User: A lone tryptophan sits in a loop at the binding site of my target, YnaK, a ParB-like nuclease domain-containing protein from Escherichia coli.

The target sequence is: MSEKLKIVYRPLQELSPYAHNARTHSTEQVAQLVESIKQFGWTNPVLIDEKGEIIAGHGRVMAAEMLKMDSVPVIVLSGLTDEQKQR

My starting 72-residue minibinder is: SKEAIAKALKENYKDASPADKKEFKRLLKRFIREAAQGGINFPFQSSIDDDDFEFSEDELDIAIFYFVLFQQ

Computed backbone of the complex, before any changes:
């Protein structure tokens, strides 16, 4: 059963980075995301699961931390298996 | 997988409130503009700024898939 899409703002401290993805983003890559947010605003909501674990958008969360943002827009996706989230 | 994530996002979108659909479409249009500056061009990208523009089902599928594909 699918859930309704909601774009909600969540405090950064409520998001759990997926344990092994924080190391996939270089300092230079995160800096580029910081500049993109400054130029275009926040374009892609972070995708999280029901537990608050980040499915997609780890780099933007790191950029948001560098920008000292209080919250970010997120979409909660449910019904995905761990395998579906990782690939 | 990117396909599974995009499918879930599309299914969740179909049941979303009118306000949430409007906001999500606004973010998709912003993504399309950003992608065009990066050299990824959609056939419908010049139309997204028209006052009466609406995504077709195919356009929405394409936009959502690339939105998920380019998540970082």
């Amino acid at each position: 059963m699918s859930e309704k899409l909601k774009i909600v703002y969540r405090p950064l401290q409520e998001l759990s980075p997926y344990a092994h993805n924080a190391r996939t983003h270089s300092t230079e890559q995160v800096a580029q995301l910081v500049e993109s947010i400054k130029q275009f605003g926040w374009t892609n909501p972070v995708l999280i699961d029901e537990k608050g674990e980040i499915i997609a958008g780890h780099g933007r969360v790191m950029a948001a931390e560098m920008l000292k943002m209080d919250s970010v827009p997120v979409i909660v996706l449910s019904g995905l298996t761990d395998e579906q989230k990782q690939r | 997988s990117k396909e599974a994530i995009a499918k879930a996002l599309k299914e969740n979108y179909k049941d979303a409130s009118p306000a949430d659909k409007k906001e999500f479409k606004r973010l998709l249009k912003r993504f399309i503009r950003e992608a065009a500056q990066g050299g990824i061009n959609f056939p419908f990208q010049s139309s997204i700024d028209d006052d009466d523009f609406e995504f077709s089902e195919d356009e929405l599928d394409i936009a959502i898939f690339y939105f998920v594909l380019f998540q970082q």

How do they meet?

Reply: Every structure and outcome here is a computed prediction, untested by experiment. Binder helix 1 lies against target L5, I55, I75 and L77. Helix 2 runs from target I7 to the loop holding that tryptophan, W42, while helix 3 and the tail reach target N44 and R60. Each trial edits the reference, the best binder so far.

User: I'm planning to introduce D15E/F65K. What happens to binding?

Reply: Predicted binding stays put, so the reference stands. Binder E15 still touches target K4 but loses the aspartate's hydrogen bond to target S2. Binder position 65 makes no lasting contact either way.

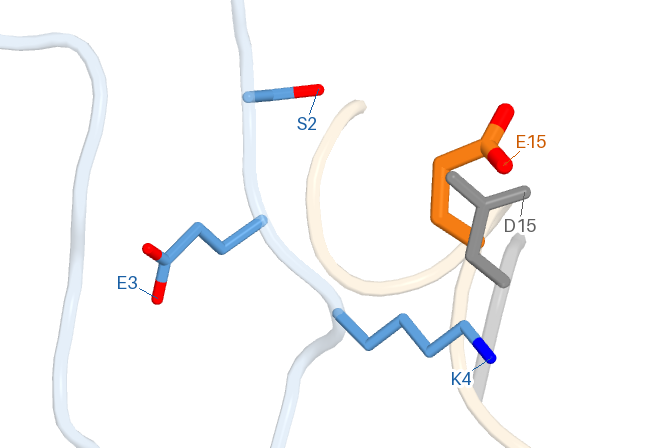
D15E beside target S2, E3 and K4, with the old side chain gray, the new one orange and target residues blue. Throughout, dashed lines are the polar contacts of just the one model drawn; the text follows the consensus of the predictions, so the two can differ.

User: Might K2D/A16L/R30Y be expected to bind more poorly?

Reply: Yes, far poorer binding is expected, and the edits are dropped. In the reference, binder R30 hydrogen-bonds to the backbone of target F40 and W42, binder A16 meets target L5, and binder K2 grazes target R87. The variant cannot be placed reliably, and no single edit can be blamed.

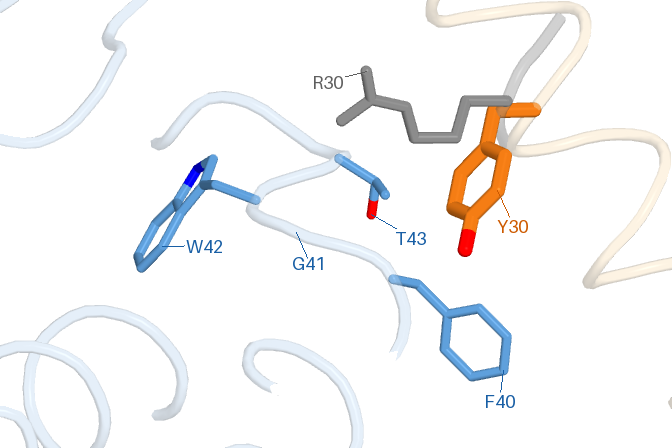
R30Y with target F40, G41, W42 and T43.

User: Choose one label for N12Q/Q71M: beneficial, detrimental, or neutral.

Reply: Slightly beneficial in the prediction, making this the reference. Binder Q12 loses a hydrogen bond to target E3 but reaches target L77. Binder M71 trades a hydrogen bond to target R60 for contact with target N44, L47 and G57. Extra nonpolar contact from either edit may explain the gain.

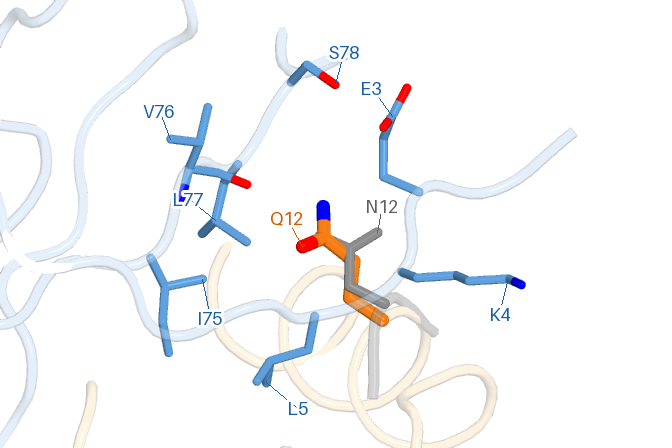
N12Q with target E3, L5, L77 and S78.

User: Is I5L/E34H/F67H harmful or helpful to the complex?

Reply: Slightly helpful, as modelled, and all three carry forward. Binder L5 meets target I55, as isoleucine did. Binder H34 keeps a hydrogen bond to target S36 and gains target F40, giving up bonds to target T43 and R60. Binder H67 leaves target P45 but adds a hydrogen bond to target N44. Their contributions cannot be separated.

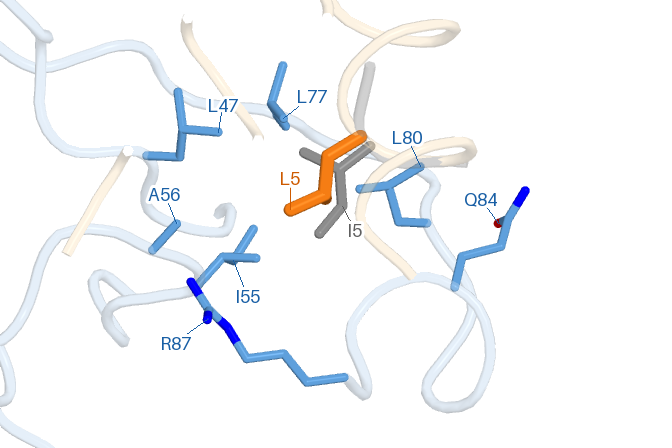
I5L with target L47, I55 and L80.

User: What happens to binding if I introduce A8L/D15N?

Reply: It should stay about level, leaving the reference unchanged. Binder L8 only brushes target L80, like the alanine, and binder N15 keeps the contact with target K4 despite losing its charge.

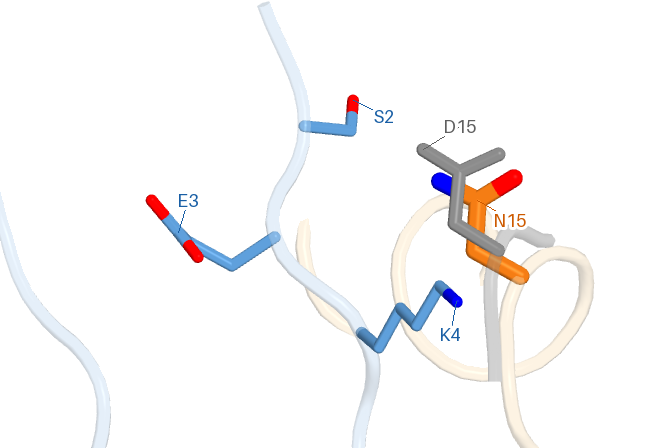
D15N with target S2, E3 and K4.

User: Might F70S bind more poorly?

Reply: No; predicted binding is similar, and the edit is not kept. Binder F70 has no stable partner, whereas serine hydrogen-bonds to target N44. Binder H34 loses its bond to target S36, possibly offsetting that.

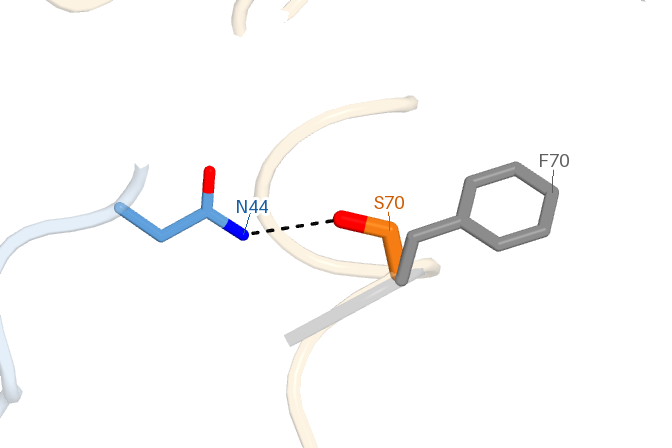
F70S beside target N44.

User: Is Q37N/M71Q beneficial, detrimental, or neutral?

Reply: Neutral by prediction, so the reference holds. Binder N37 still touches target F40. Binder Q71 gives up target L47 and G57 but hydrogen-bonds to target R60 and the P45 backbone. This patch apparently accepts either polar or nonpolar contacts.

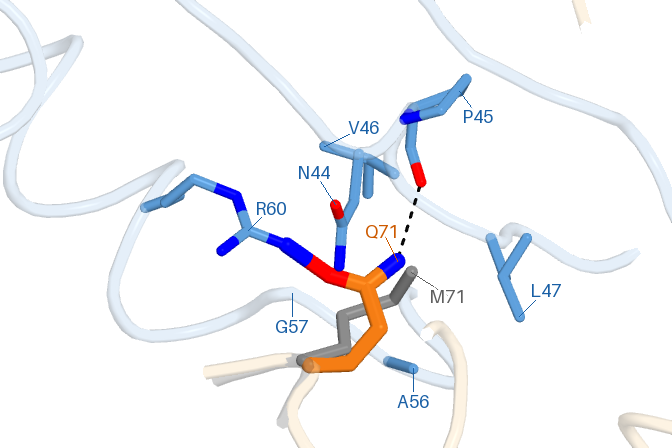
M71Q with target N44, P45, L47, A56 and R60.

User: Would L9F/D20F harm or help the complex?

Reply: Neither; the computed effect is roughly neutral, and the pair is set aside. Binder F9 adds target L5 to its hydrophobic neighbours. Binder F20 spreads over target L5, I7 and I75 but loses a hydrogen bond to the I7 backbone. More hydrophobic contact brings no clear benefit here.

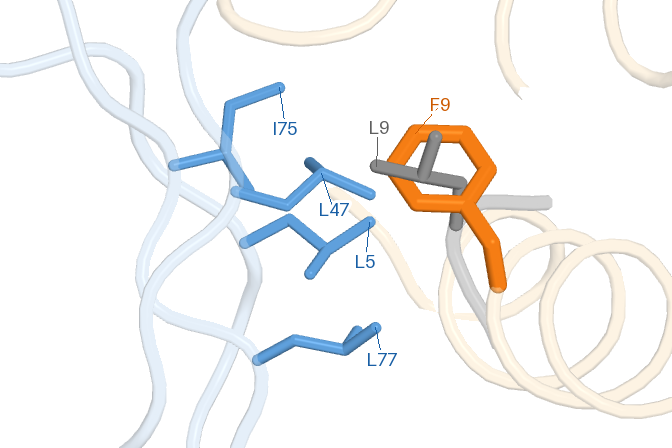
L9F with target L5, L47, I75 and L77.

User: I'm planning L27S. What happens to binding?

Reply: Predicted binding stays put, and the reference keeps leucine. Binder L27 rests on target P45, while serine instead hydrogen-bonds to the backbone of target T43, plausibly an even exchange.

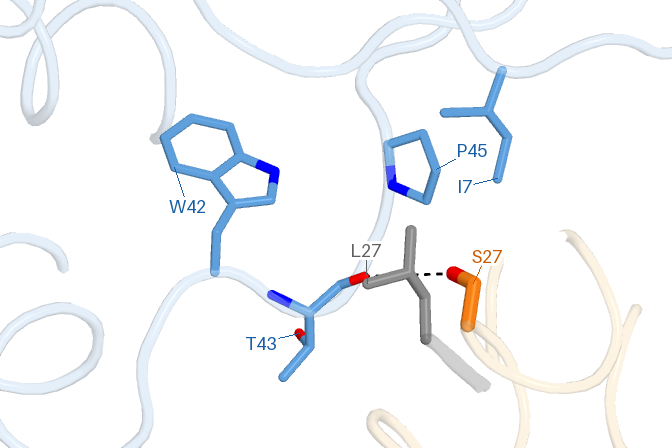
L27S with target I7, W42, T43 and P45.

User: Should I expect poorer binding from R30I?

Reply: Yes, slightly poorer binding is expected, so arginine stays. Binder I30 lies against target F40 and T43, but its side chain cannot donate arginine's hydrogen bond to the target W42 backbone, which may account for the small cost.

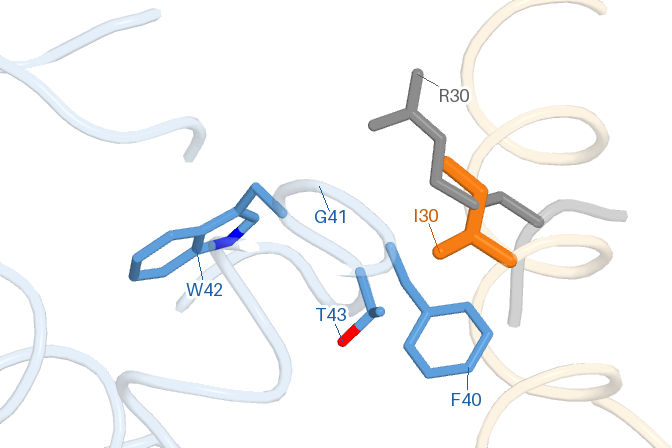
R30I with target F40, W42 and T43.

User: Which label suits F24N: beneficial, detrimental, or neutral?

Reply: Strongly detrimental in the prediction, and it is discarded. Binder F24 covers target L5, I7 and I75. With asparagine, no dependable binding arrangement emerges. A small polar amide probably cannot replace the ring on this hydrophobic patch, suggesting that F24 is an anchor.

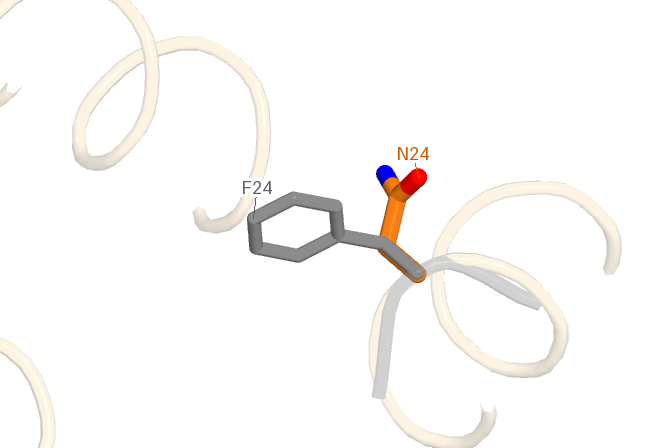
F24N, with the old binder laid onto the new pose and no target residue close enough to draw.

User: Is K2Q/D20H harmful or helpful?

Reply: Neither, as modelled, so the reference stands. Binder Q2 removes a positive charge near target R87, though it hardly touches that residue. Binder H20 stays against target K6 and shifts its hydrogen bond from the backbone of target I7 to that of target L5.

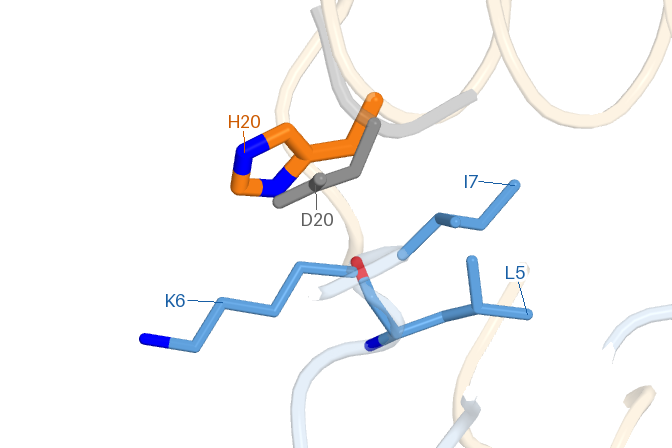
D20H with target L5, K6 and I7.

User: Suppose I introduce H34I. How does binding respond?

Reply: It is predicted to hold steady, and histidine remains. Binder I34 loses the hydrogen bond to target S36 but keeps contact with target F40, so that bond seems dispensable.

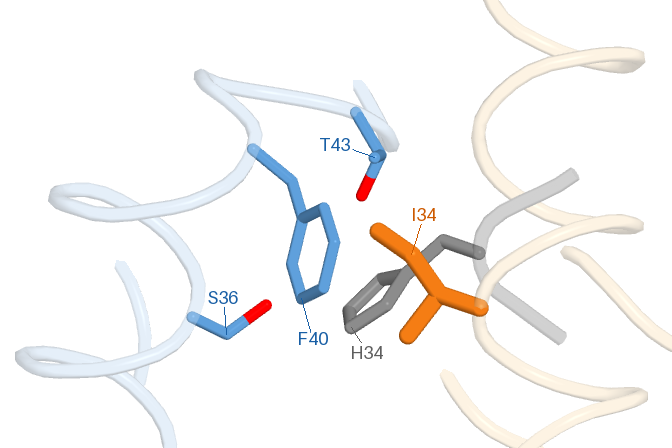
H34I with target S36, F40 and T43.

User: Might A8Q/A19E bind more poorly?

Reply: No; it is predicted to bind better and becomes the reference. Where alanine only skims target L80, binder Q8 lies against target L77 and L80 and hydrogen-bonds to the S78 backbone. Binder Q12 also gains bonds to the backbone of target V76 and S78. Binder position 19 makes no lasting contact, so Q8 is the likelier contributor, though it is not tested alone.

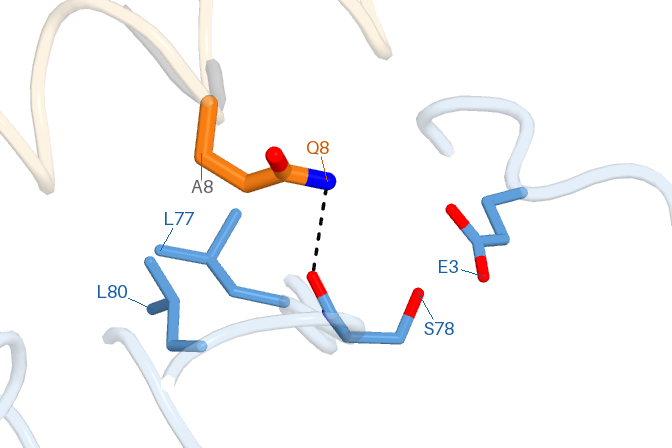
A8Q with target E3, L77, S78 and L80.

User: Choose a label for R30S/F31H/Q72N: beneficial, detrimental, or neutral.

Reply: Detrimental, by a large predicted margin, and none is kept. Binder S30 loses the bond to target W42 and scarcely reaches target T43. Binder N72 loses backbone bonds to target H58 and G59. Binder H31 gains a hydrogen bond to target N44, apparently too little to compensate, though any of the three could contribute to the drop.

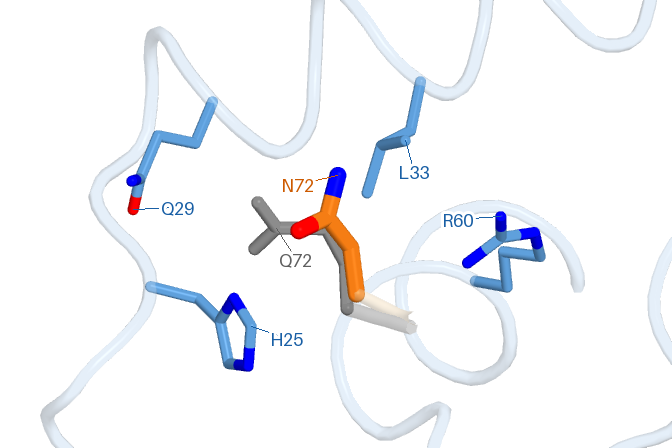
Q72N with target H25, Q29, L33 and R60.

User: Does A16I/H67N harm or help the complex?

Reply: It is predicted to harm it, so the reference holds. Binder I16 still meets target L5, and binder N67 still bonds to target N44, so the local contacts explain little. Elsewhere, binder Q12 loses its hold on target V76 and L77.

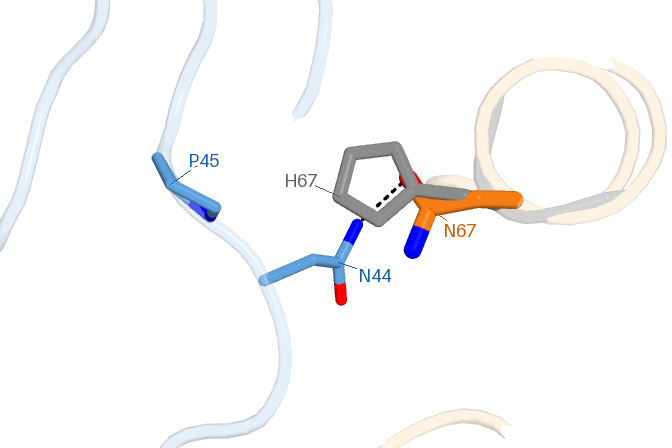
H67N with target N44 and P45.

User: I'm planning D20T/R30H/M71Y. What happens to binding?

Reply: Predicted binding decreases sharply, and the edits are dropped. Binder T20 loses the salt bridge to target K6, and binder H30 loses the bond to target W42. Binder Y71 adds contact with target P45 and L47. The lost polar links may outweigh that, but the trial isolates none of them.

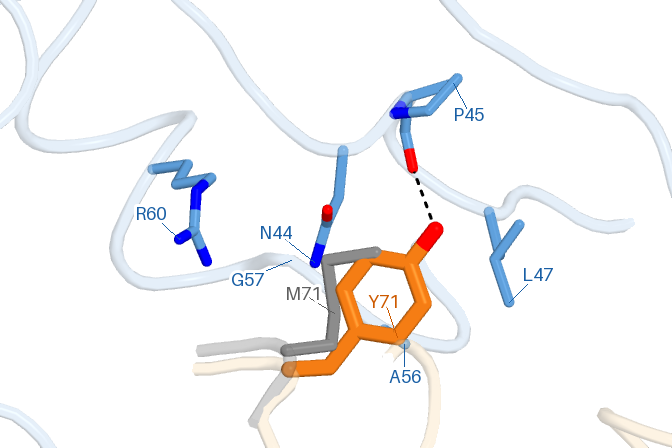
M71Y with target N44, P45, L47 and A56.

User: Might Q12D/Y13I bind more poorly?

Reply: Yes, poorer binding is expected, and the reference stays. Binder D12 keeps its backbone pairing with target L5 but loses target L77 and the bonds to target V76 and S78. Aspartate is shorter and cannot donate to backbone carbonyls, a plausible cause. Binder I13 sits more firmly against target L5 than tyrosine did, and its share is unknown.

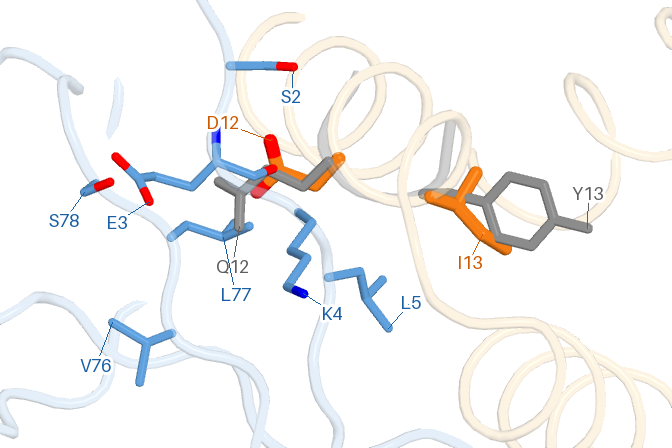
Q12D/Y13I with target E3, L5, V76, L77 and S78.

User: Would you label L27Y beneficial, detrimental, or neutral?

Reply: Beneficial, with a large predicted gain, and it becomes the reference. Binder L27 touches only target P45. Tyrosine also reaches target I7, W42, T43 and P73 and hydrogen-bonds to target Y9. Its ring and hydroxyl seem to fill a pocket that leucine and serine both leave largely empty.

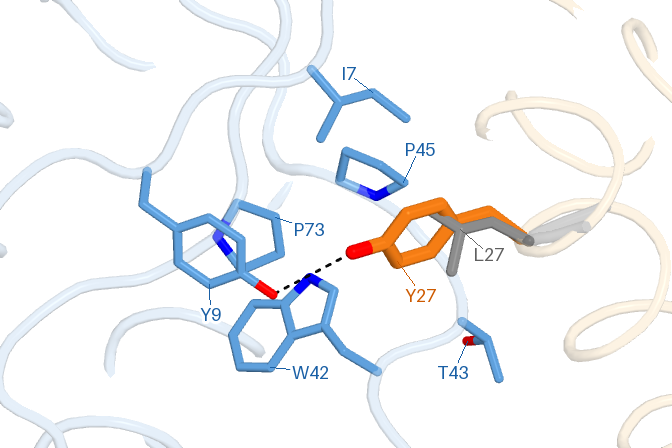
L27Y with target I7, Y9, W42, T43, P45 and P73.

User: Which design is best overall?

Reply: The one carrying I5L/A8Q/N12Q/A19E/L27Y/E34H/F67H/Q71M. It is predicted to bind far better than the start, with a confidently modelled interface.

Its sequence is: SKEALAKQLKEQYKDASPEDKKEFKRYLKRFIRHAAQGGINFPFQSSIDDDDFEFSEDELDIAIFYHVLFMQ

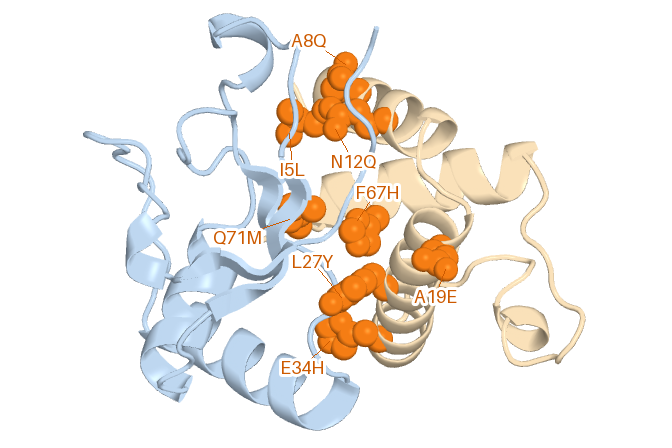
The final complex, with the target pale blue, the binder pale orange and side chains that differ from the start as orange spheres.

User: What does this target want from a binder?

Reply: The predictions favor two aromatic anchors on binder helix 2, each supported by a single edit: F24 over target L5, I7 and I75, and Y27 beside target W42, bonding to target Y9. They mildly favor arginine at binder position 30, which reaches the target W42 backbone.

Less certainly, since the edits come in groups, they favor glutamines at binder positions 8 and 12, long enough to bond to the target backbone around S78. They also favor keeping binder H67 against target N44 and the binder's tail paired with target H58 to R60. Binder positions 15, 34, 37, 65 and 70 tolerate the substitutions tried, and 71 accepts methionine or glutamine.

The clearest thing to avoid is a small polar residue at binder position 24. Aspartate at 12 is suspect, and every combination that replaces binder R30 fares far worse. Extra hydrophobic bulk at binder positions 8, 9, 16 and 20 brings no predicted gain in the combinations tried; a larger side chain pays off at 27, where the target appears to have a pocket for it.